The target was a fimbrial protein from Aeromonas.

Target sequence: MKKTIQTVTMCFACVAPFANAHDGQVNFNGRILENGCEVVTKSLDVNLGQISKEALSGGKGTTSSATRFDLVLKSCPISVKKASVIFDGERAMEGEHNALKLTQGDGVAEGVGIQLRDLNDKILPLHTSSISRPLVADAENKLDFTAQYIALSDNVTAGEANGTANFTIQYN

Starting minibinder sequence: SEIFDRLDELEERAENGEDSEEDRKRLMEFMLDYLRENGDDPDEFLYHMEHSGLYELAMRNSAVLIRFFMSYLEILEDQRQ

Structure prediction before any mutation:
Amino acid sequence: MKKTIQTVTMCFACVAPFANAHDGQVNFNGRILENGCEVVTKSLDVNLGQISKEALSGGKGTTSSATRFDLVLKSCPISVKKASVIFDGERAMEGEHNALKLTQGDGVAEGVGIQLRDLNDKILPLHTSSISRPLVADAENKLDFTAQYIALSDNVTAGEANGTANFTIQYN
Amino acid sequence: SEIFDRLDELEERAENGEDSEEDRKRLMEFMLDYLRENGDDPDEFLYHMEHSGLYELAMRNSAVLIRFFMSYLEILEDQRQ
Repeated sequence: MKKTIQTVTMCFACVAPFANAHDGQVNFNGRILENGCEVVTKSLDVNLGQISKEALSGGKGTTSSATRFDLVLKSCPISVKKASVIFDGERAMEGEHNALKLTQGDGVAEGVGIQLRDLNDKILPLHTSSISRPLVADAENKLDFTAQYIALSDNVTAGEANGTANFTIQYN
Repeated sequence: SEIFDRLDELEERAENGEDSEEDRKRLMEFMLDYLRENGDDPDEFLYHMEHSGLYELAMRNSAVLIRFFMSYLEILEDQRQ
């Protein structure tokens, strides 16, 4: 029996990958505008008042009276027809609707957050686009919202109750 | 669309001085009827105009009223998507 010379054939034929197959597609669409409106309201102080602990003692989800506030836009380009707003900030870990967390520190109220509302009393969670609003060029446009305290638990404590949110205008 | 072409024409005429109180009343009635005929709520339109801070200006300026209505219709169209 003759021993065959061992030829190591490195047949690692490069398998042509079929990496172009995919299960689906996501399309990201949008536009970067040259100009938006002038934001008149750059910084706004909203006074929610002094609310008794008892006003929030109806259990989780109890709210104080709402306080109205406006963001004001002017000098909108004629091509910009509508806008919505996103409020961003530190969200409360409790609750279902991404309420704004109170500024932390000694003596801060516990179990309380700040809830924003859109038109028609619709809850406006942080990081969520508001209802679109018509814009009129050559006019001052108000974007109307309300804010209120909300009980995030069945037990709330008295204390400081301040919060800060940033806002961004989206042109749709 | 036909409504936007018509509204563009009316806006141009309002800018050129066709802006009487009687014209604005007729425009308002037309706008509210248009909304009703299309299954939309006219009270919601008025609510938006009031909460935009434009109600008083629109009631004395036909061009503002027409521009607001056109922008409102675009929002309604987007919501039907």

Every structure and outcome here was computed, and none was tested in the laboratory.

The first round changed the binder's isoleucine 75 to phenylalanine and aspartate 78 to glutamate, and it ranked far worse than the starting design, our baseline. Both positions lay in helix 5, where Ile75 had nestled against the target's Lys82, Ser132, Arg133 and Pro134, and Asp78 had formed a salt bridge with Lys82. The variant could not be docked reliably. Glutamate kept the charge, so the bulky ring was the likelier culprit, though the mutations were not separated.

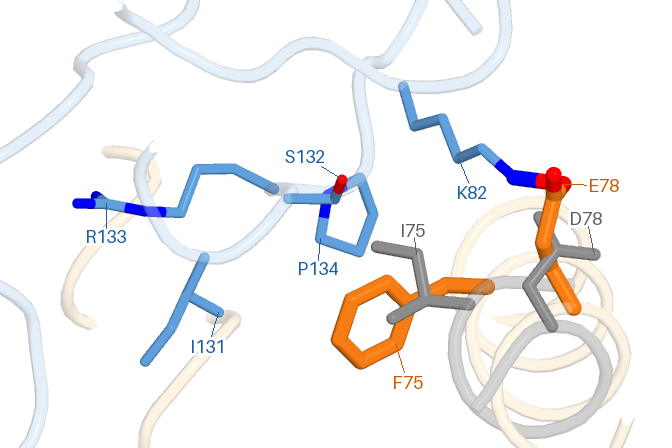
Isoleucine 75 to phenylalanine and aspartate 78 to glutamate near the target's Lys82 and Pro134, with old side chains gray, new ones orange and target residues blue. In every panel, a dashed line is a polar contact in that particular model; the text goes by what most predictions agree on, which may be fewer bonds.

Round two paired serine 71 to arginine with isoleucine 75 to phenylalanine, and it too underperformed badly in silico. The binder's Ser71 had hydrogen-bonded to the target backbone at Lys81 and Leu135. No trustworthy complex emerged. A long arginine may not fit where a small hydroxyl reaches the backbone, but the phenylalanine could also have been responsible.

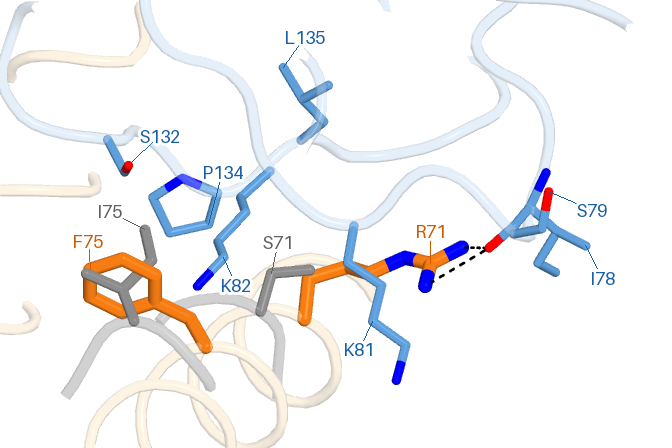
Serine 71 to arginine and isoleucine 75 to phenylalanine, with the target's Lys81, Lys82, Pro134 and Leu135.

Next came histidine 51 to lysine and glycine 53 to tyrosine, which ranked far below the baseline. His51, in binder helix 3, had rested on the target's strand residues Leu119 and Asp144, hydrogen-bonding to the latter, while Gly53, in a loop, only grazed Lys142. The variant's placement was uncertain. Lysine might suit an aspartate by charge, but it lacks histidine's flat ring, and replacing glycine may have strained the loop.

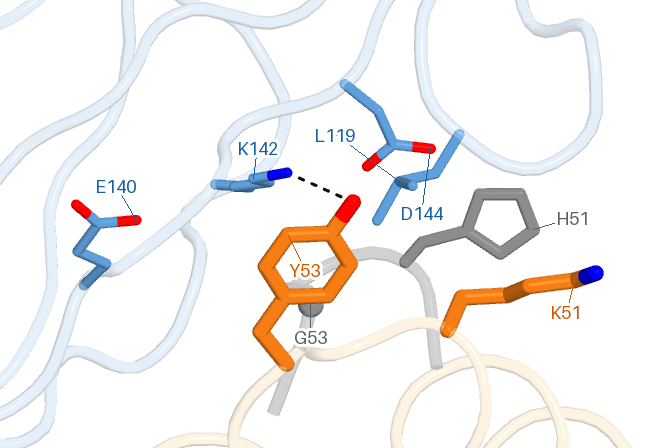
Histidine 51 to lysine and glycine 53 to tyrosine, beside the target's Leu119, Lys142 and Asp144.

In round four, tyrosine 47 to arginine with isoleucine 75 to tyrosine ranked much worse. Tyr47, in binder helix 3, had lain against the target's Leu119 and Asn120 and hydrogen-bonded to the Asn120 backbone. Again there was no dependable binding mode. A charge next to leucine and another ring at position 75 were both plausible causes.

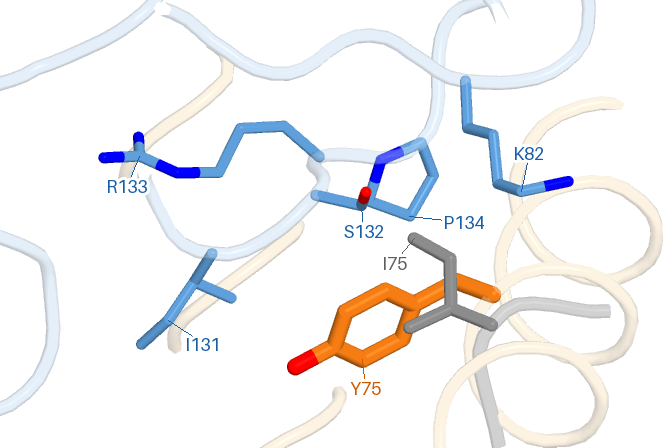
Isoleucine 75 to tyrosine among the target's Lys82, Ser132, Arg133 and Pro134.

Round five changed histidine 48 to phenylalanine and arginine 67 to glutamine, and it outperformed the baseline in silico. In binder helix 3, His48 had touched only the target's Leu119, whereas Phe48 also reached Ile131 and Pro134. In helix 5, Gln67 kept the arginine's contact with the target's Val136 and traded a salt bridge to Asp138 for a hydrogen bond to the Ala137 backbone. A nonpolar ring spanning a hydrophobic patch seemed a reasonable explanation, although either mutation could have contributed. Both were carried into the new baseline.

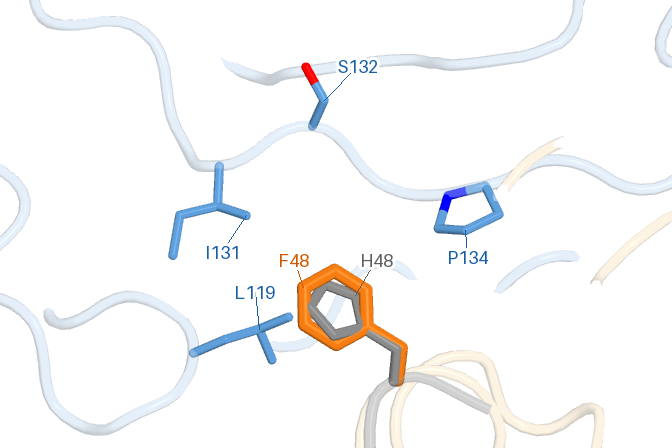
Histidine 48 to phenylalanine, with the target's Leu119, Ile131 and Pro134.

Tyrosine 47 to aspartate and glutamate 74 to tyrosine followed, and ranked far worse. The binder's Asp47 made no lasting contact where tyrosine had covered the target's Leu119 and Asn120. Tyr74, in helix 5, leaned on the target's Lys81 as glutamate had. Elsewhere, the binder's Glu44 lost its hydrogen bond to the target's Asn120, and Ser71 stopped packing against Lys81. A short, charged side chain was probably a poor cover for leucine.

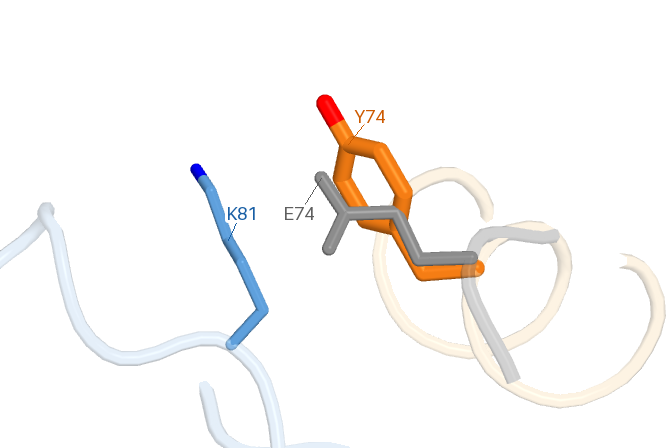
Glutamate 74 to tyrosine next to the target's Lys81.

Round seven tried glutamate 44 to methionine and leucine 54 to asparagine, and the pair underperformed. In binder helix 3, Met44 gave up the hydrogen bond to the target's Asn120 and found no stable partner. In helix 4, Leu54 had packed against the target's Val136, while Asn54 instead hydrogen-bonded to the Glu140 backbone. That polar bond may have been a poor exchange for hydrophobic contact.

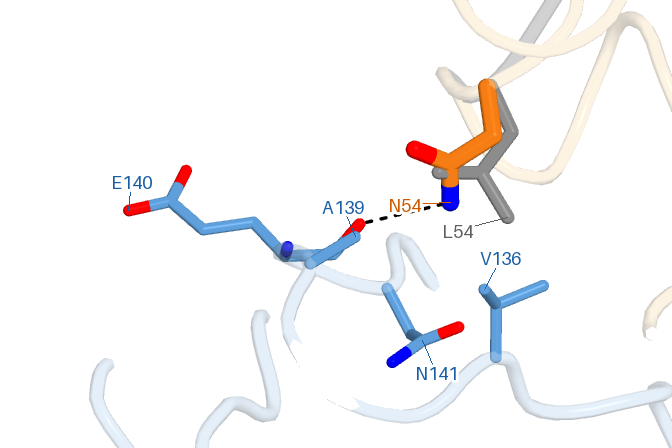
Leucine 54 to asparagine, near the target's Val136 and Glu140.

At the same positions, glutamate 44 to aspartate with leucine 54 to methionine also ranked worse. The shorter Asp44 no longer held on to the target's Asn120. The binder's Met54 kept contact with the target's Val136 and extended to Ala139 and Asn141, so touching more residues did not guarantee a better design. Perhaps flexible methionine fitted less snugly than leucine, but the contacts did not settle it.

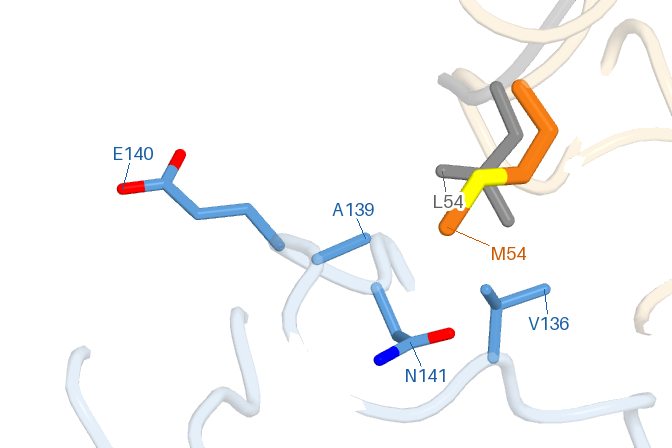
Leucine 54 to methionine, with the target's Val136, Ala139 and Asn141.

Round nine combined serine 52 to glutamate with leucine 54 to asparagine and fell far behind the baseline. Ser52, in binder helix 3, had made a backbone-to-backbone hydrogen bond with the target's Lys142. The variant had no convincing docked position. Glutamate could make that bond in principle, but its size may have hindered so close an approach, on top of the loss of leucine.

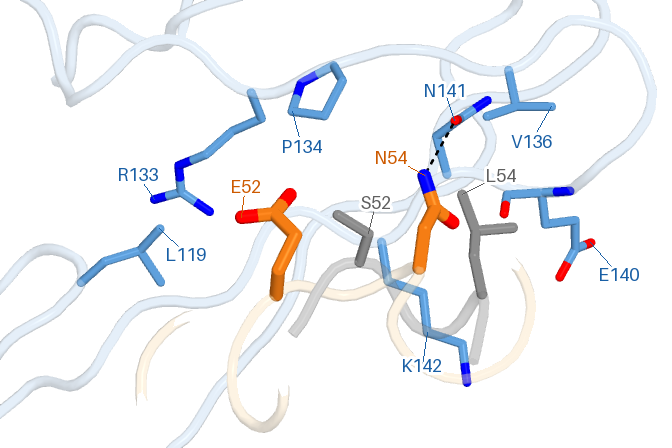
Serine 52 to glutamate and leucine 54 to asparagine, facing the target's Val136, Glu140 and Lys142.

Leucine 54 to glutamine and glutamine 67 to alanine ranked far worse in round ten. Both original binder residues had touched the target's Val136, and Gln67 had also bonded to the Ala137 backbone. The predicted arrangement became unreliable, possibly because this target loop lost support from both helices at once.

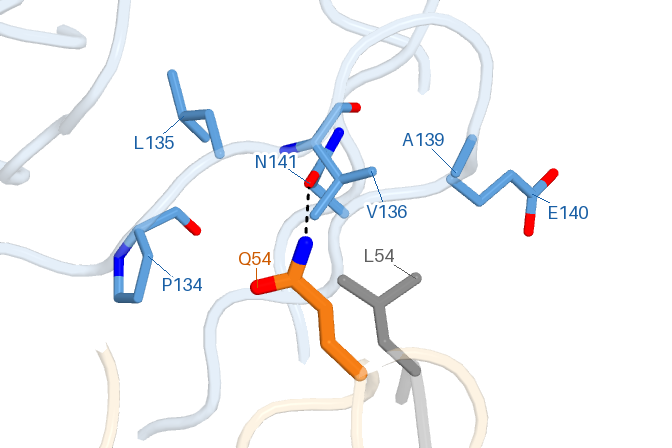
Leucine 54 to glutamine beside the target's Pro134, Val136 and Ala139.

Round eleven changed glutamate 74 to glutamine and isoleucine 75 to valine, and it ranked about level with the baseline, which stayed in place. The binder's Val75 preserved isoleucine's contacts with the target's Lys82, Ser132, Arg133 and Pro134. Gln74 remained on the target's Lys81 and added Lys82, which the binder's Asp78 now packed against too. This suggested that position 75 accepted a compact, branched side chain and that the charge at 74 was dispensable.

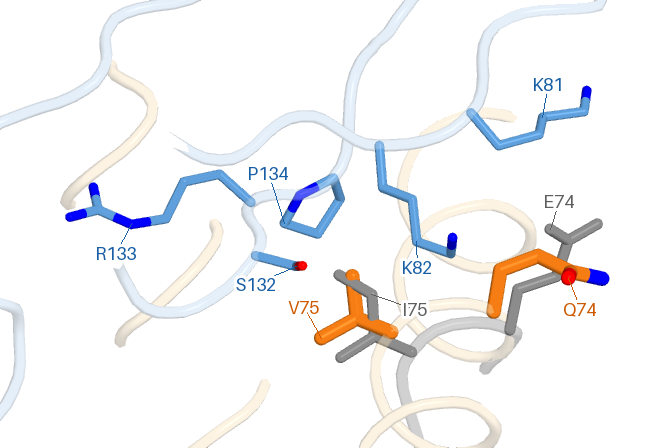
Isoleucine 75 to valine and glutamate 74 to glutamine, with the target's Lys81, Lys82 and Pro134.

Glutamate 44 to serine and glutamine 67 to phenylalanine came next and underperformed by a wide margin. With no credible complex, new contacts could not be read. Serine was probably too short to reach the target's Asn120, and a phenylalanine side chain could not replace glutamine's hydrogen bond to the target's Ala137.

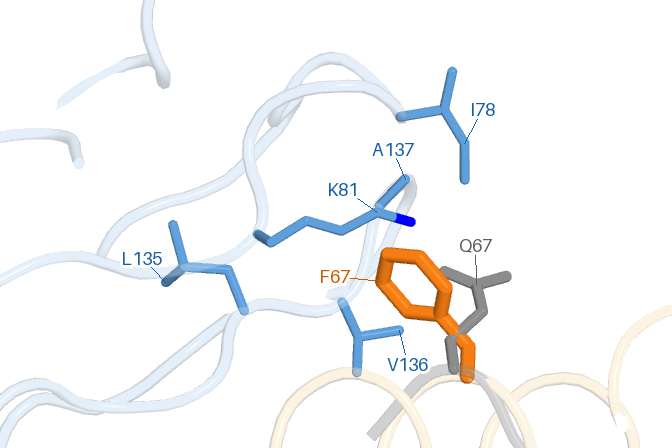
Glutamine 67 to phenylalanine, overlaid on the baseline pose near the target's Val136 and Ala137.

In round thirteen, leucine 57 to phenylalanine with serine 71 to aspartate ranked far lower. Leu57, in binder helix 4, had only brushed the target's Ala139, while Ser71 had sat close against Lys81 and Pro134, bonding to the Lys81 and Leu135 backbone. The variant's docking was doubtful. Aspartate, like arginine earlier, may have brought unwelcome size and charge into a tight spot, though the new ring could also have mattered.

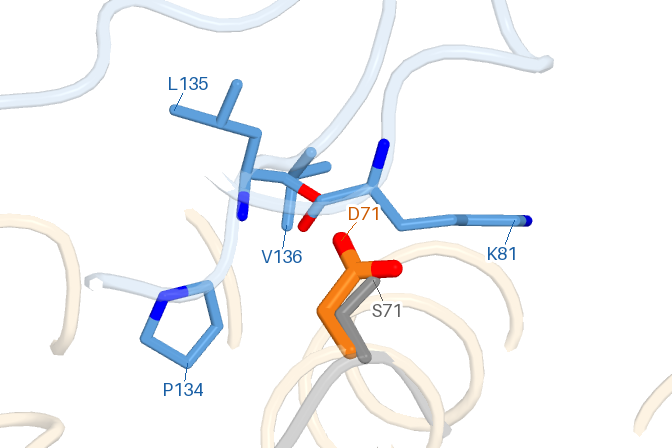
Serine 71 to aspartate, placed on the baseline pose with the target's Lys81, Pro134 and Leu135.

Histidine 51 to glutamate and isoleucine 75 to histidine likewise ranked much worse, leaving no reliable pose. The binder's Glu51 would have set a negative charge beside the target's Asp144, histidine's former hydrogen-bond partner. His75 put yet another ring where only branched aliphatic residues had been tolerated. Either could explain the drop.

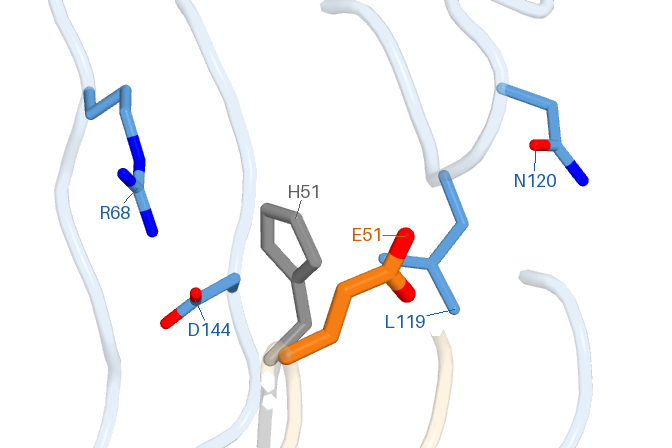
Histidine 51 to glutamate, superimposed on the baseline pose by the target's Leu119 and Asp144.

Round fifteen tested glutamate 44 to lysine and glutamine 67 to asparagine, which underperformed heavily in silico. The variant could not be placed with confidence. Lysine reversed the charge of the binder residue that had bonded to the target's Asn120. Asparagine kept the amide but may have been too short to lie along the target's Val136 and reach Ala137.

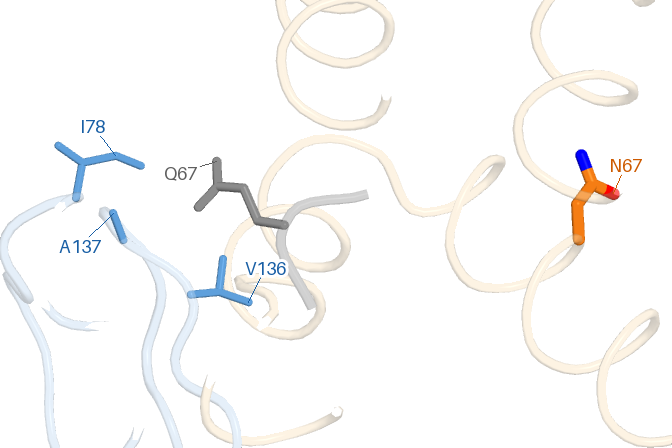
Glutamine 67 to asparagine, set on the baseline pose near the target's Val136 and Ala137.

In round sixteen, glutamate 44 to methionine with tyrosine 47 to leucine outperformed the baseline. The binder's Met44 only skimmed the target's Asn120, and Leu47 packed against Leu119 and Asn120 without tyrosine's backbone bond. The design thus improved while giving up hydrogen bonds, perhaps because leucine fitted the nonpolar Leu119 more neatly. Met44 had also appeared in a worse design, so its own effect remained unclear. Both mutations joined the baseline.

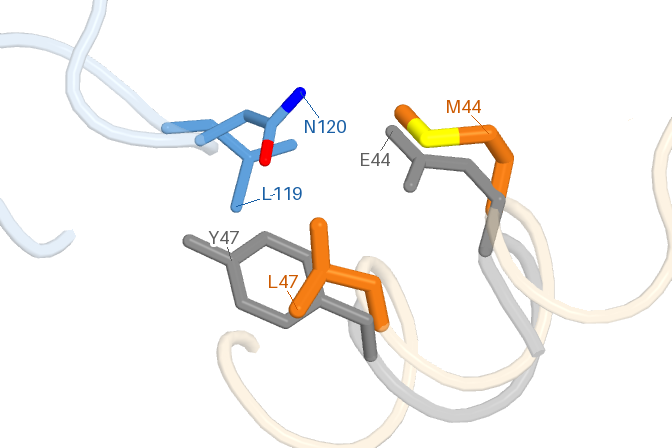
Tyrosine 47 to leucine and glutamate 44 to methionine, with the target's Leu119 and Asn120.

Leucine 47 to valine and aspartate 78 to glycine then ranked worse than that new baseline. The binder's Val47 scarcely reached the target's Leu119 and lost Asn120, while Gly78 gave up the salt bridge to the target's Lys82. Both shorter residues apparently left useful contacts unmade, and both also tend to favor helices less.

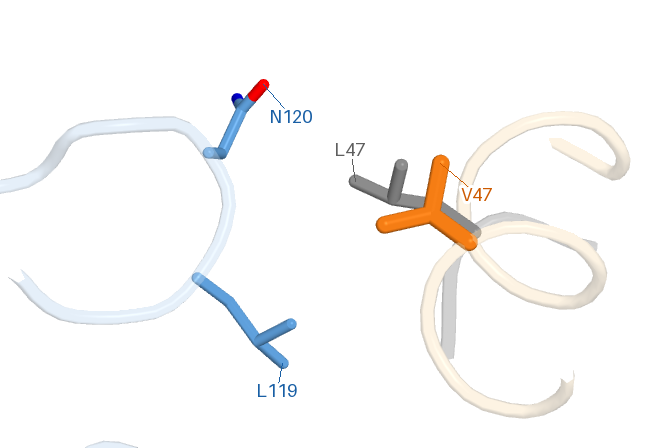
Leucine 47 to valine, opposite the target's Leu119 and Asn120.

The best design overall was the one from round sixteen, carrying Met44, Leu47, Phe48 and Gln67. It ranked better than the start, and its interface was predicted with confidence.

Final sequence: SEIFDRLDELEERAENGEDSEEDRKRLMEFMLDYLRENGDDPDMFLLFMEHSGLYELAMRNSAVLIQFFMSYLEILEDQRQ

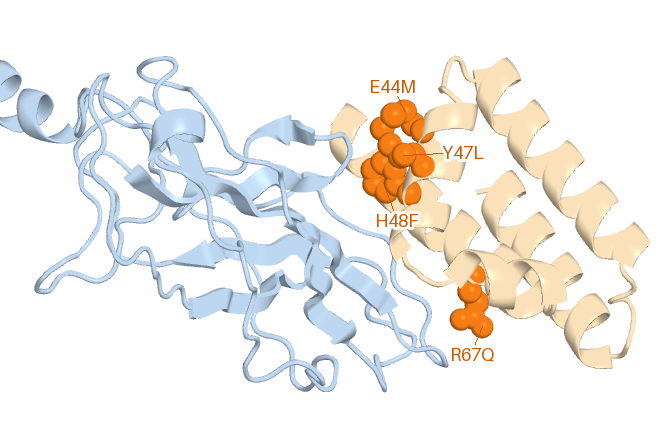
The final complex, with the target pale blue, the binder pale orange and the side chains that differ from the start as orange spheres.

So what did this target want? Mutations always came in pairs, so each preference was an inference. The predictions favored nonpolar cover for the target's Leu119, Ile131 and Pro134, supplied by leucine at binder position 47 and phenylalanine at 48. Around the target's Val136, they favored leucine at 54 and glutamine at 67, whose packing persisted in the final model although its bond to Ala137 did not. The binder's Phe68 and Tyr72, never varied, also rested on the target's Pro134. Position 75 suited isoleucine or valine.

Among the binder's polar residues, the predictions favored keeping His51 against the target's Asp144, small serines at 52 and 71 close to the target backbone, and Asp78 beside the target's Lys82. The acids at binder positions 44 and 74 appeared replaceable. The changes to avoid, on this computed evidence, were rings at 75, charged residues at 47, 51, 52 or 71, polar residues at 54, and side chains too short to reach the target at 47 or 67.